Substitutions in a minibinder against an Mga helix-turn-helix domain-containing protein

The starting design is a helical minibinder of 82 residues that lies against its target mainly through its first and third helices. The target is an Mga helix-turn-helix domain-containing protein from Lacticaseibacillus saniviri, or possibly one domain of it.

Target sequence: MLFEETFLEKADLQKFQMFRILKASGTGIMTVNDLSNEMNISYQQGYNICRELLADLETMSDLPIKTIRKQLMQLRNFDISVDEYRLHLLEDAIQFQFLDYLVQGNIPSVDRFCQERFISRSTLLRKTVPLRDLLAKYHLKLSLTKAEIQGDEKQVRLFLFAFY

Starting design: MRLTAAEREFSHFLFSKFDYVFRVREEGKSGSISELRRIRRRVQAIIEELSNGHSRTSRLLRIMAIILLLMIKSLLSEIEKA

A model of the two together, with the target as the first chain:
């Protein structure tokens, strides 16, 4: 959970938590009301999260949404794993996309990265705060100005640069 | 996205060891140097195995492994200096 809490935004984390409940519970029908109680959220919040979860799963499978709902919430045999859904959510996380951009071996440009994704530099700064806070605990800095991860040793920079 | 058996194994390992390394830092555990070195070796091997992967999944797992590697190296450097 700590990794997901670092890299997923709140809405995606709530969808992931709901999916885990549905995949980890025993047999028996789970309703939106049951899920909302388990997650300690309002029914309306649970309804919205569930709708978005089912929409995500529809993009990941060939099944219609009504079939997914039945398999996930009633039959409890929906076959997409917790691991698969977790990585699906992380795939769109801007922090991972930025790190992937940095390690691709091209000369990185934060302005170009932001332009290609239709976000501002300030938006990237805000969305990378959890990653920067994590790295700071290990004496590492994600430098947007230099588009690199920096540490106390030059090998941290050379590792990323030479890796690509 | 559907995971291969290897990708599922790497995912389980990386998430589990991310939590371990984070707790060593946050809880002030004197994490075993030998355990951290074992994790580092395994993470390095995972990075190498994933370096030939072209899928978005392989790239995501490789990035996670690189971040974990950097965290472990920093922690080991700090512990070994003490």
């Amino acid at each position: 959970m700590l990794f997901e809490e670092t890299f997923l935004e709140k809405a995606d984390l709530q969808k992931f938590q709901m999916f885990r409940i549905l995949k980890a519970s025993g047999t028996g029908i789970m309703t939106v009301n049951d899920l909302s109680n388990e997650m300690n959220i309002s029914y309306q919040q649970g309804y919205n999260i569930c709708r978005e979860l089912l929409a995500d799963l529809e993009t990941m499978s060939d099944l219609p949404i009504k079939t997914i709902r039945k398999q996930l919430m009633q039959l409890r045999n929906f076959d997409i794993s917790v691991d698969e859904y977790r990585l699906h959510l992380l795939e769109d996380a801007i922090q991972f996309q930025f790190l992937d951009y940095l390690v691709q071996g091209n000369i990185p440009s934060v302005d170009r990265f932001c332009q290609e994704r239709f976000i501002s530099r300030s938006t990237l700064l805000r969305k990378t705060v959890p990653l920067r806070d994590l790295l700071a605990k290990y004496h590492l800095k994600l430098s947007l100005t230099k588009a690199e991860i920096q540490g106390d040793e030059k090998q941290v920079r050379l590792f990323l640069f030479a890796f690509y | 996205m559907r995971l291969t058996a290897a990708e599922r194994e790497f995912s389980h390992f990386l998430f589990s060891k991310f939590d371990y390394v984070f707790r060593v830092r946050e809880e002030g555990k004197s994490g075993s140097i030998s355990e951290l070195r074992r994790i580092r070796r395994r993470v390095q091997a995972i990075i190498e195995e994933l370096s030939n992967g072209h899928s978005r999944t392989s790239r995501l797992l490789r990035i996670m492994a690189i971040i974990l590697l950097l965290m472990i190296k920093s922690l080991l450097s700090e512990i070994e200096k003490a």

All structures and outcomes here are computed predictions rather than measurements, and real binding may differ.

On helix 1, binder Phe15, Phe18 and Phe22 cover a nonpolar target surface that includes Phe3, Leu87, Leu90 and Leu134. On helix 3, binder Leu60, Ile63 and Met64 gather around target Phe96, and binder Ile67 meets target Leu99. Salt bridges join binder Arg2 to target Asp79 and Glu84, and binder Arg59 to target Asp100. Each candidate is made from the best design so far, called the parent, and compared with it.

The first candidate carries S11A, and predicted affinity rises. Ser11, on helix 1, only grazes target Asp83, Arg86 and Leu87, and alanine stays in light contact with Asp83 and Leu87. No new contact explains the gain, although a small side chain without a hydroxyl may sit more easily beside the leucine. S11A is carried forward.

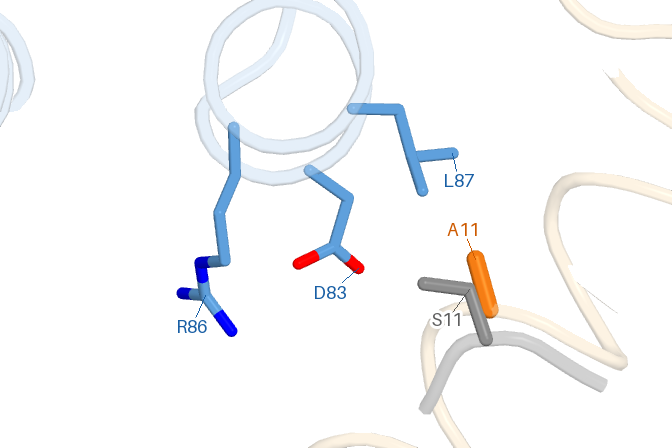
Binder substitution S11A, with the old side chain in gray, the new one in orange, and target Asp83, Arg86 and Leu87 in blue. Dashes in these pictures mark polar contacts in a single prediction; the text goes by what most predictions agree on, which may be fewer bonds.

With M1K and R59K together, predicted affinity is about the same. The binder's first residue, in a loop, has only marginal contacts as either methionine or lysine. On helix 3, Lys59 keeps the positive charge but gives up the salt bridge to target Asp100, which suggests that this bridge is dispensable. The parent is retained.

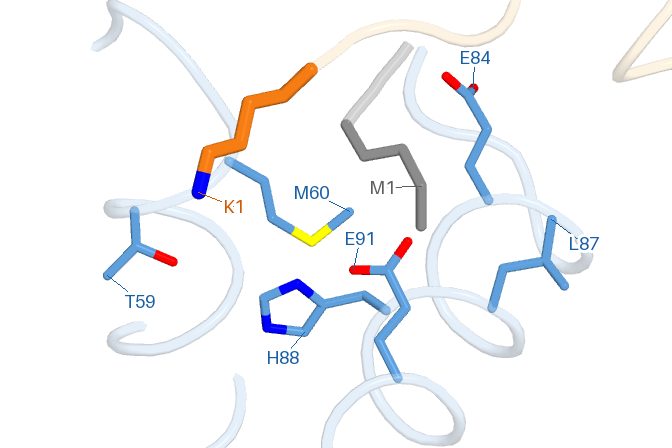
Binder substitution M1K, with target residues including Met60, Glu84 and Glu91.

Combining R56M and S74G leaves predicted affinity level. Binder Arg56 forms a salt bridge with target Asp92 and a hydrogen bond to the backbone of target Glu91, whereas methionine simply rests against Glu91. Glycine at 74 loses the serine's hydrogen bond to the backbone of target Tyr138. New nonpolar contacts, from binder Ile67 to target Phe7 and binder Met71 to target Leu134, may offset these losses. Neither substitution is kept.

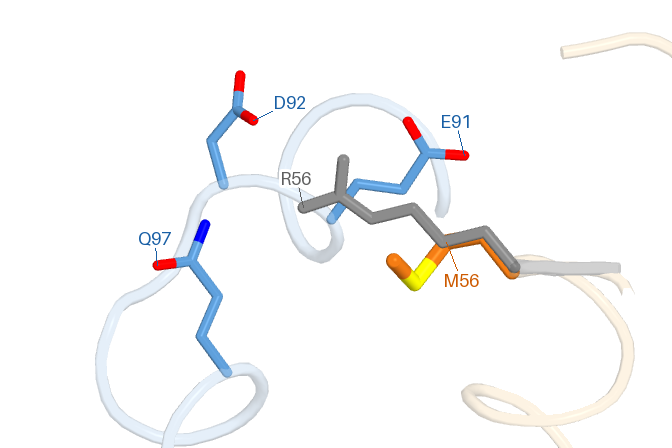
Binder substitution R56M beside target Glu91, Asp92 and Gln97.

The next candidate pairs R25Q with I63T, and its predicted affinity rises. Binder Arg25 hydrogen bonds to the backbone of target Lys137 and touches Tyr138, while glutamine lies against both. Binder Thr63 preserves the isoleucine's contacts with target Phe96, Leu99 and Asp100 and adds hydrogen bonds to Asp100 and Gln104. Target Gln104 also gains hydrogen bonds from binder Arg62 and the backbone of binder Arg59, although the salt bridge from binder Glu26 to target Lys137 is among the contacts lost. Threonine, with a methyl and a hydroxyl, plausibly suits this boundary between nonpolar and polar surface, but its effect cannot be separated from that of Gln25. Both enter the parent.

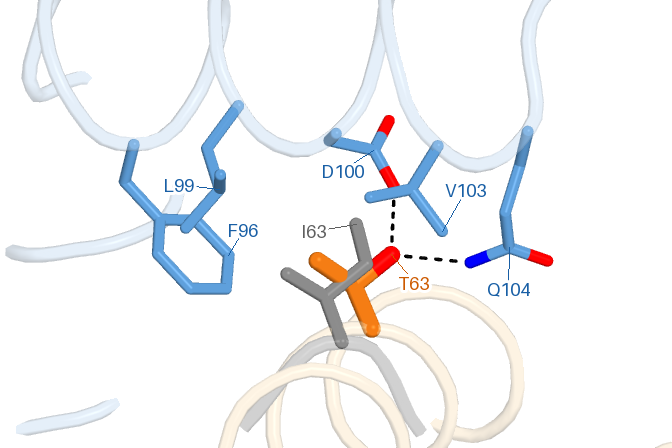
Binder substitution I63T among target Phe96, Leu99, Asp100, Val103 and Gln104.

F10Y with I66Y produces no clear change in predicted affinity. Binder position 10 makes no lasting contact with the target in either form. At 66, isoleucine touches target Val103 and Phe159, while the larger tyrosine retains only Val103, so the ring appears to add little. The parent stays.

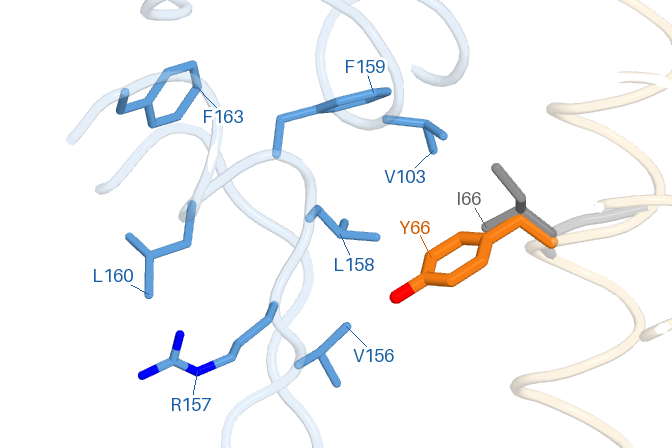
Binder substitution I66Y, with target residues including Val103, Phe159 and Phe163.

When R59H is made alone, predicted affinity holds steady. Histidine loses the arginine's salt bridge to target Asp100 and its packing against Asp100 and Gln104. The backbone hydrogen bond to target Gln104 survives, as is reasonable for a bond that needs no particular side chain. The substitution is not adopted.

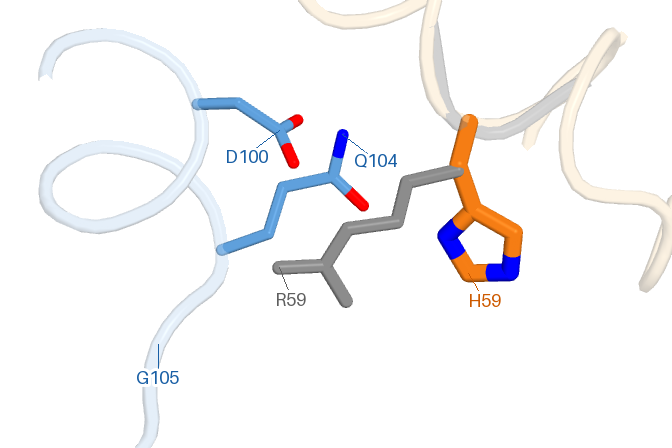
Binder substitution R59H near target Asp100, Gln104 and Gly105.

A candidate bearing R62K and M71L roughly matches the parent in predicted affinity. Binder Lys62 replaces the arginine's hydrogen bond to target Gln104 with simple contact. Binder Leu71 remains against target Tyr138 but, being shorter than methionine, no longer reaches target Leu134. Both conservative changes seem tolerated, and neither is kept.

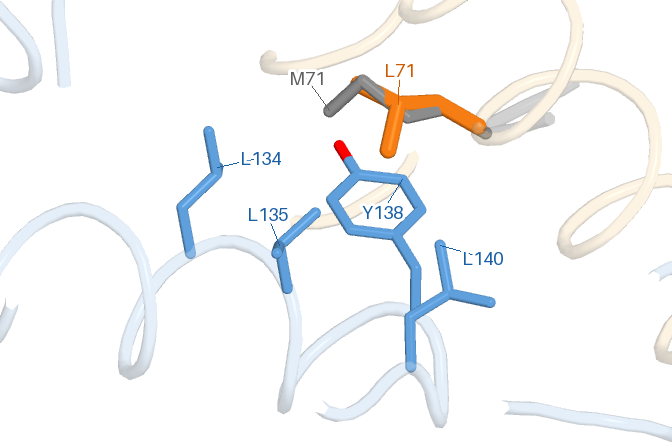
Binder substitution M71L with target Leu134, Leu135, Tyr138 and Leu140.

After S77K, predicted affinity is essentially unchanged. Ser77, near the end of helix 3, has no stable partner, whereas lysine reaches target Glu153 and forms a salt bridge. Meanwhile binder Ile66 loses contact with target Phe159. The two effects may cancel, or a peripheral charge pair may be worth little in competition with water. The parent keeps its serine.

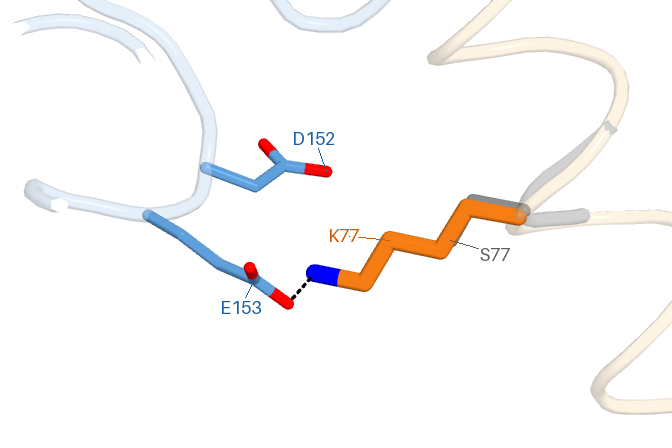
Binder substitution S77K beside target Asp152 and Glu153.

L60M and I67F are introduced together, and predicted affinity rises. Binder Leu60 contacts target Glu91 and Phe96, and the flexible methionine keeps both while extending to Leu87 and Leu90. Binder Ile67 contacts only target Leu99, whereas phenylalanine also reaches Phe7, Leu131, Leu134 and Leu135. Fuller burial of these hydrophobic surfaces is the likely reason for the gain, though the share of each substitution is unknown. This candidate becomes the parent.

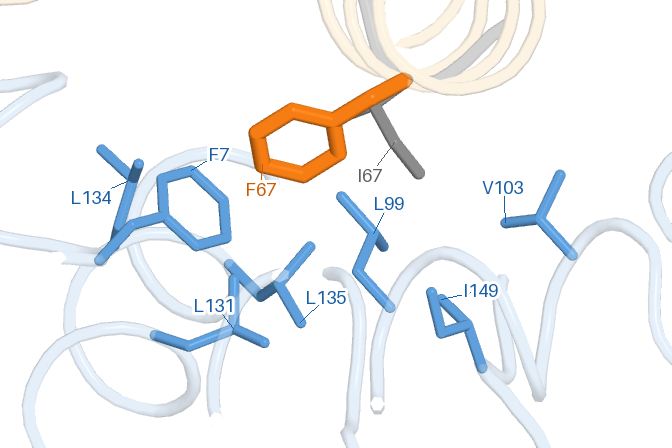
Binder substitution I67F among target residues including Phe7, Leu99, Leu131, Leu134 and Leu135.

Adding M64L and I66Y makes little difference to predicted affinity. Binder Leu64 keeps the methionine's contact with target Phe96 and adds Phe3. Binder Tyr66 keeps the isoleucine's contact with target Val103 and adds Phe163. The extra contacts bring no evident benefit, and the pair is set aside.

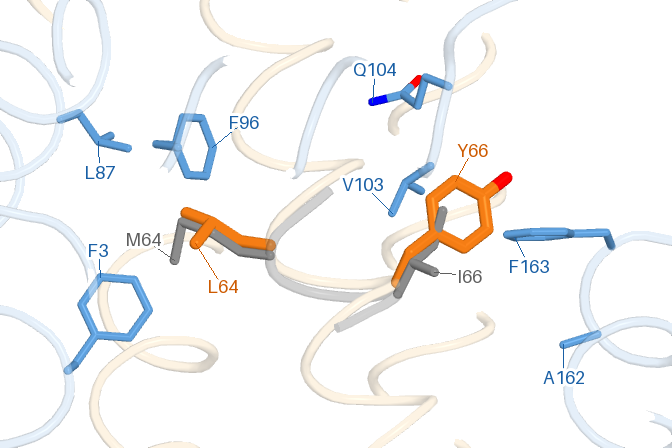
Binder substitutions I66Y and M64L, with target residues including Phe3, Phe96, Val103 and Phe163.

For R8S with R59H, predicted affinity stays near that of the parent. Binder Arg8 forms a salt bridge with target Glu84, while the short serine merely brushes Asp83. Binder His59 exchanges the salt bridge to target Asp100 for a hydrogen bond, and binder His12 gains a backbone hydrogen bond to target Asp83. These bonds may compensate, or the bridges may contribute little. The parent is unchanged.

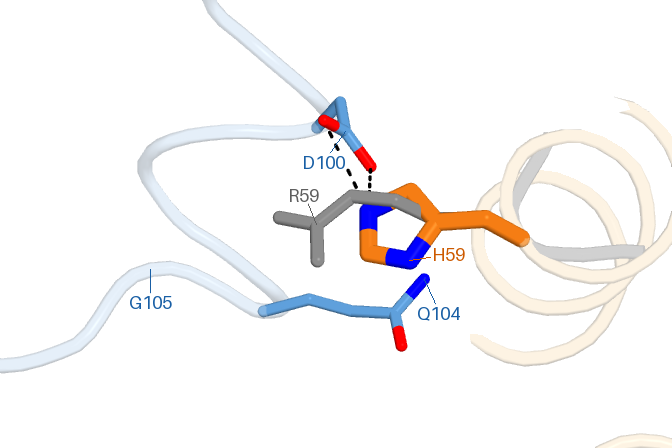
Binder substitution R59H with target Asp100, Gln104 and Gly105.

With V21A and M60S, predicted affinity falls. Binder Val21 lies against target Tyr138, and alanine trades that packing for a backbone hydrogen bond. Binder Ser60 hydrogen bonds to target Glu91 and still touches Phe96, but lacks the methionine's reach to Leu87 and Leu90. Binder Phe15 also loses target Leu87, and binder Arg56 loses its salt bridge to target Glu91. New polar bonds apparently fail to repay the lost nonpolar packing, although either substitution could be responsible. Both are discarded.

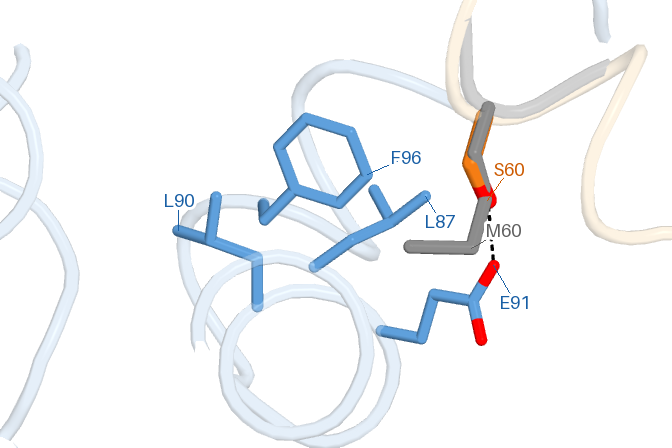
Binder substitution M60S facing target Leu87, Leu90, Glu91 and Phe96.

Pairing H12S with R59H has no appreciable effect on predicted affinity. Binder His12 only skims target Asp83, and serine makes a backbone hydrogen bond to it. Binder His59 again hydrogen bonds to target Asp100 in place of the salt bridge. These polar exchanges appear close to neutral and are not carried forward.

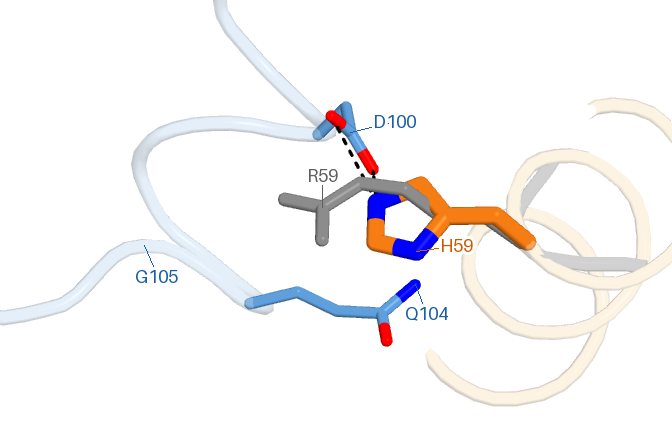
Binder substitution R59H alongside target Asp100, Gln104 and Gly105.

R8K and R56K together leave predicted affinity about where it was. Binder Lys56 reproduces the arginine's packing and salt bridge with target Glu91, while binder Lys8 loses the bridge to target Glu84. This again suggests that the charge pair at position 8 matters little. The arginines remain.

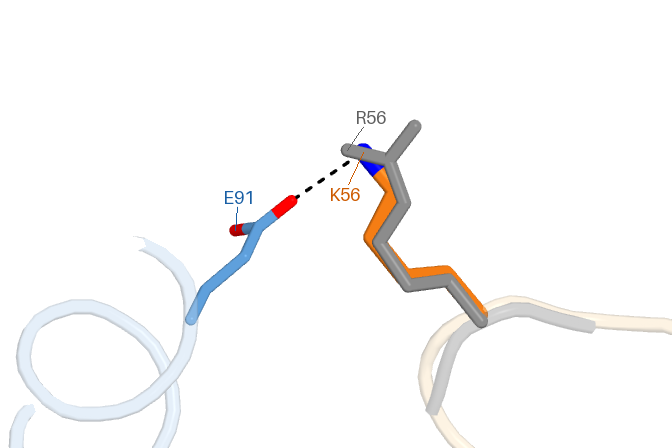
Binder substitution R56K next to target Glu91.

In the candidate with A11I and E78K, predicted affinity falls. Binder position 78 has only slight contact with target His139 with either charge. Binder Ile11 presses against target Asp83 and Leu87, which alanine only grazes, but other contacts disappear: binder Phe15 with target Leu87, binder Met1 with target Glu91, and the backbone hydrogen bond from binder Leu3 to target Glu84. The branched side chain may crowd its neighbours away from the target, though the charge reversal could also contribute. The parent is retained.

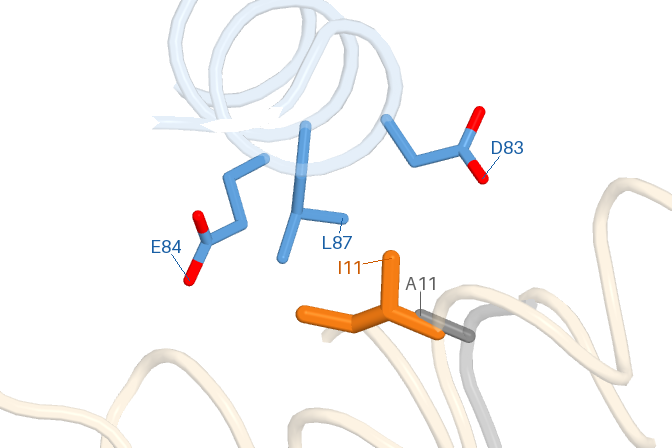
Binder substitution A11I with target Asp83, Glu84 and Leu87.

The best design overall carries S11A, R25Q, L60M, I63T and I67F. Its predicted affinity is far above that of the starting design, and its interface is modelled with confidence.

Final design: MRLTAAEREFAHFLFSKFDYVFRVQEEGKSGSISELRRIRRRVQAIIEELSNGHSRTSRMLRTMAIFLLLMIKSLLSEIEKA

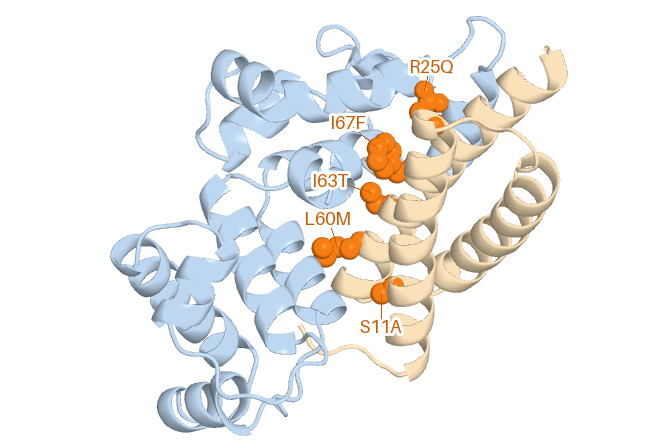
The final complex, with the target in pale blue, the binder in pale orange and the side chains that differ from the start as orange spheres.

Against this target, the predictions favor broad hydrophobic coverage with hydrogen bonds at its margins. Binder Phe15, Phe18 and Phe22 supply aromatic rings around target Phe3. Helix 3 does best with a long nonpolar side chain at 60, spanning target Leu87, Leu90 and Phe96, together with an aromatic ring at 67 among target Phe7, Leu99, Leu131, Leu134 and Leu135. Threonine at 63, bonding to target Asp100 and Gln104, is favored in combination with glutamine at 25, beside target Lys137 and Tyr138. Binder position 11 is best kept small and nonpolar.

The predictions disfavor shortening binder positions 21 and 60 together, and placing bulk at 11 along with lysine at 78. Salt bridges from binder positions 8, 59 and 77 come and go with little effect on predicted affinity, and tyrosine at 66 offers no expected advantage in either pairing tried.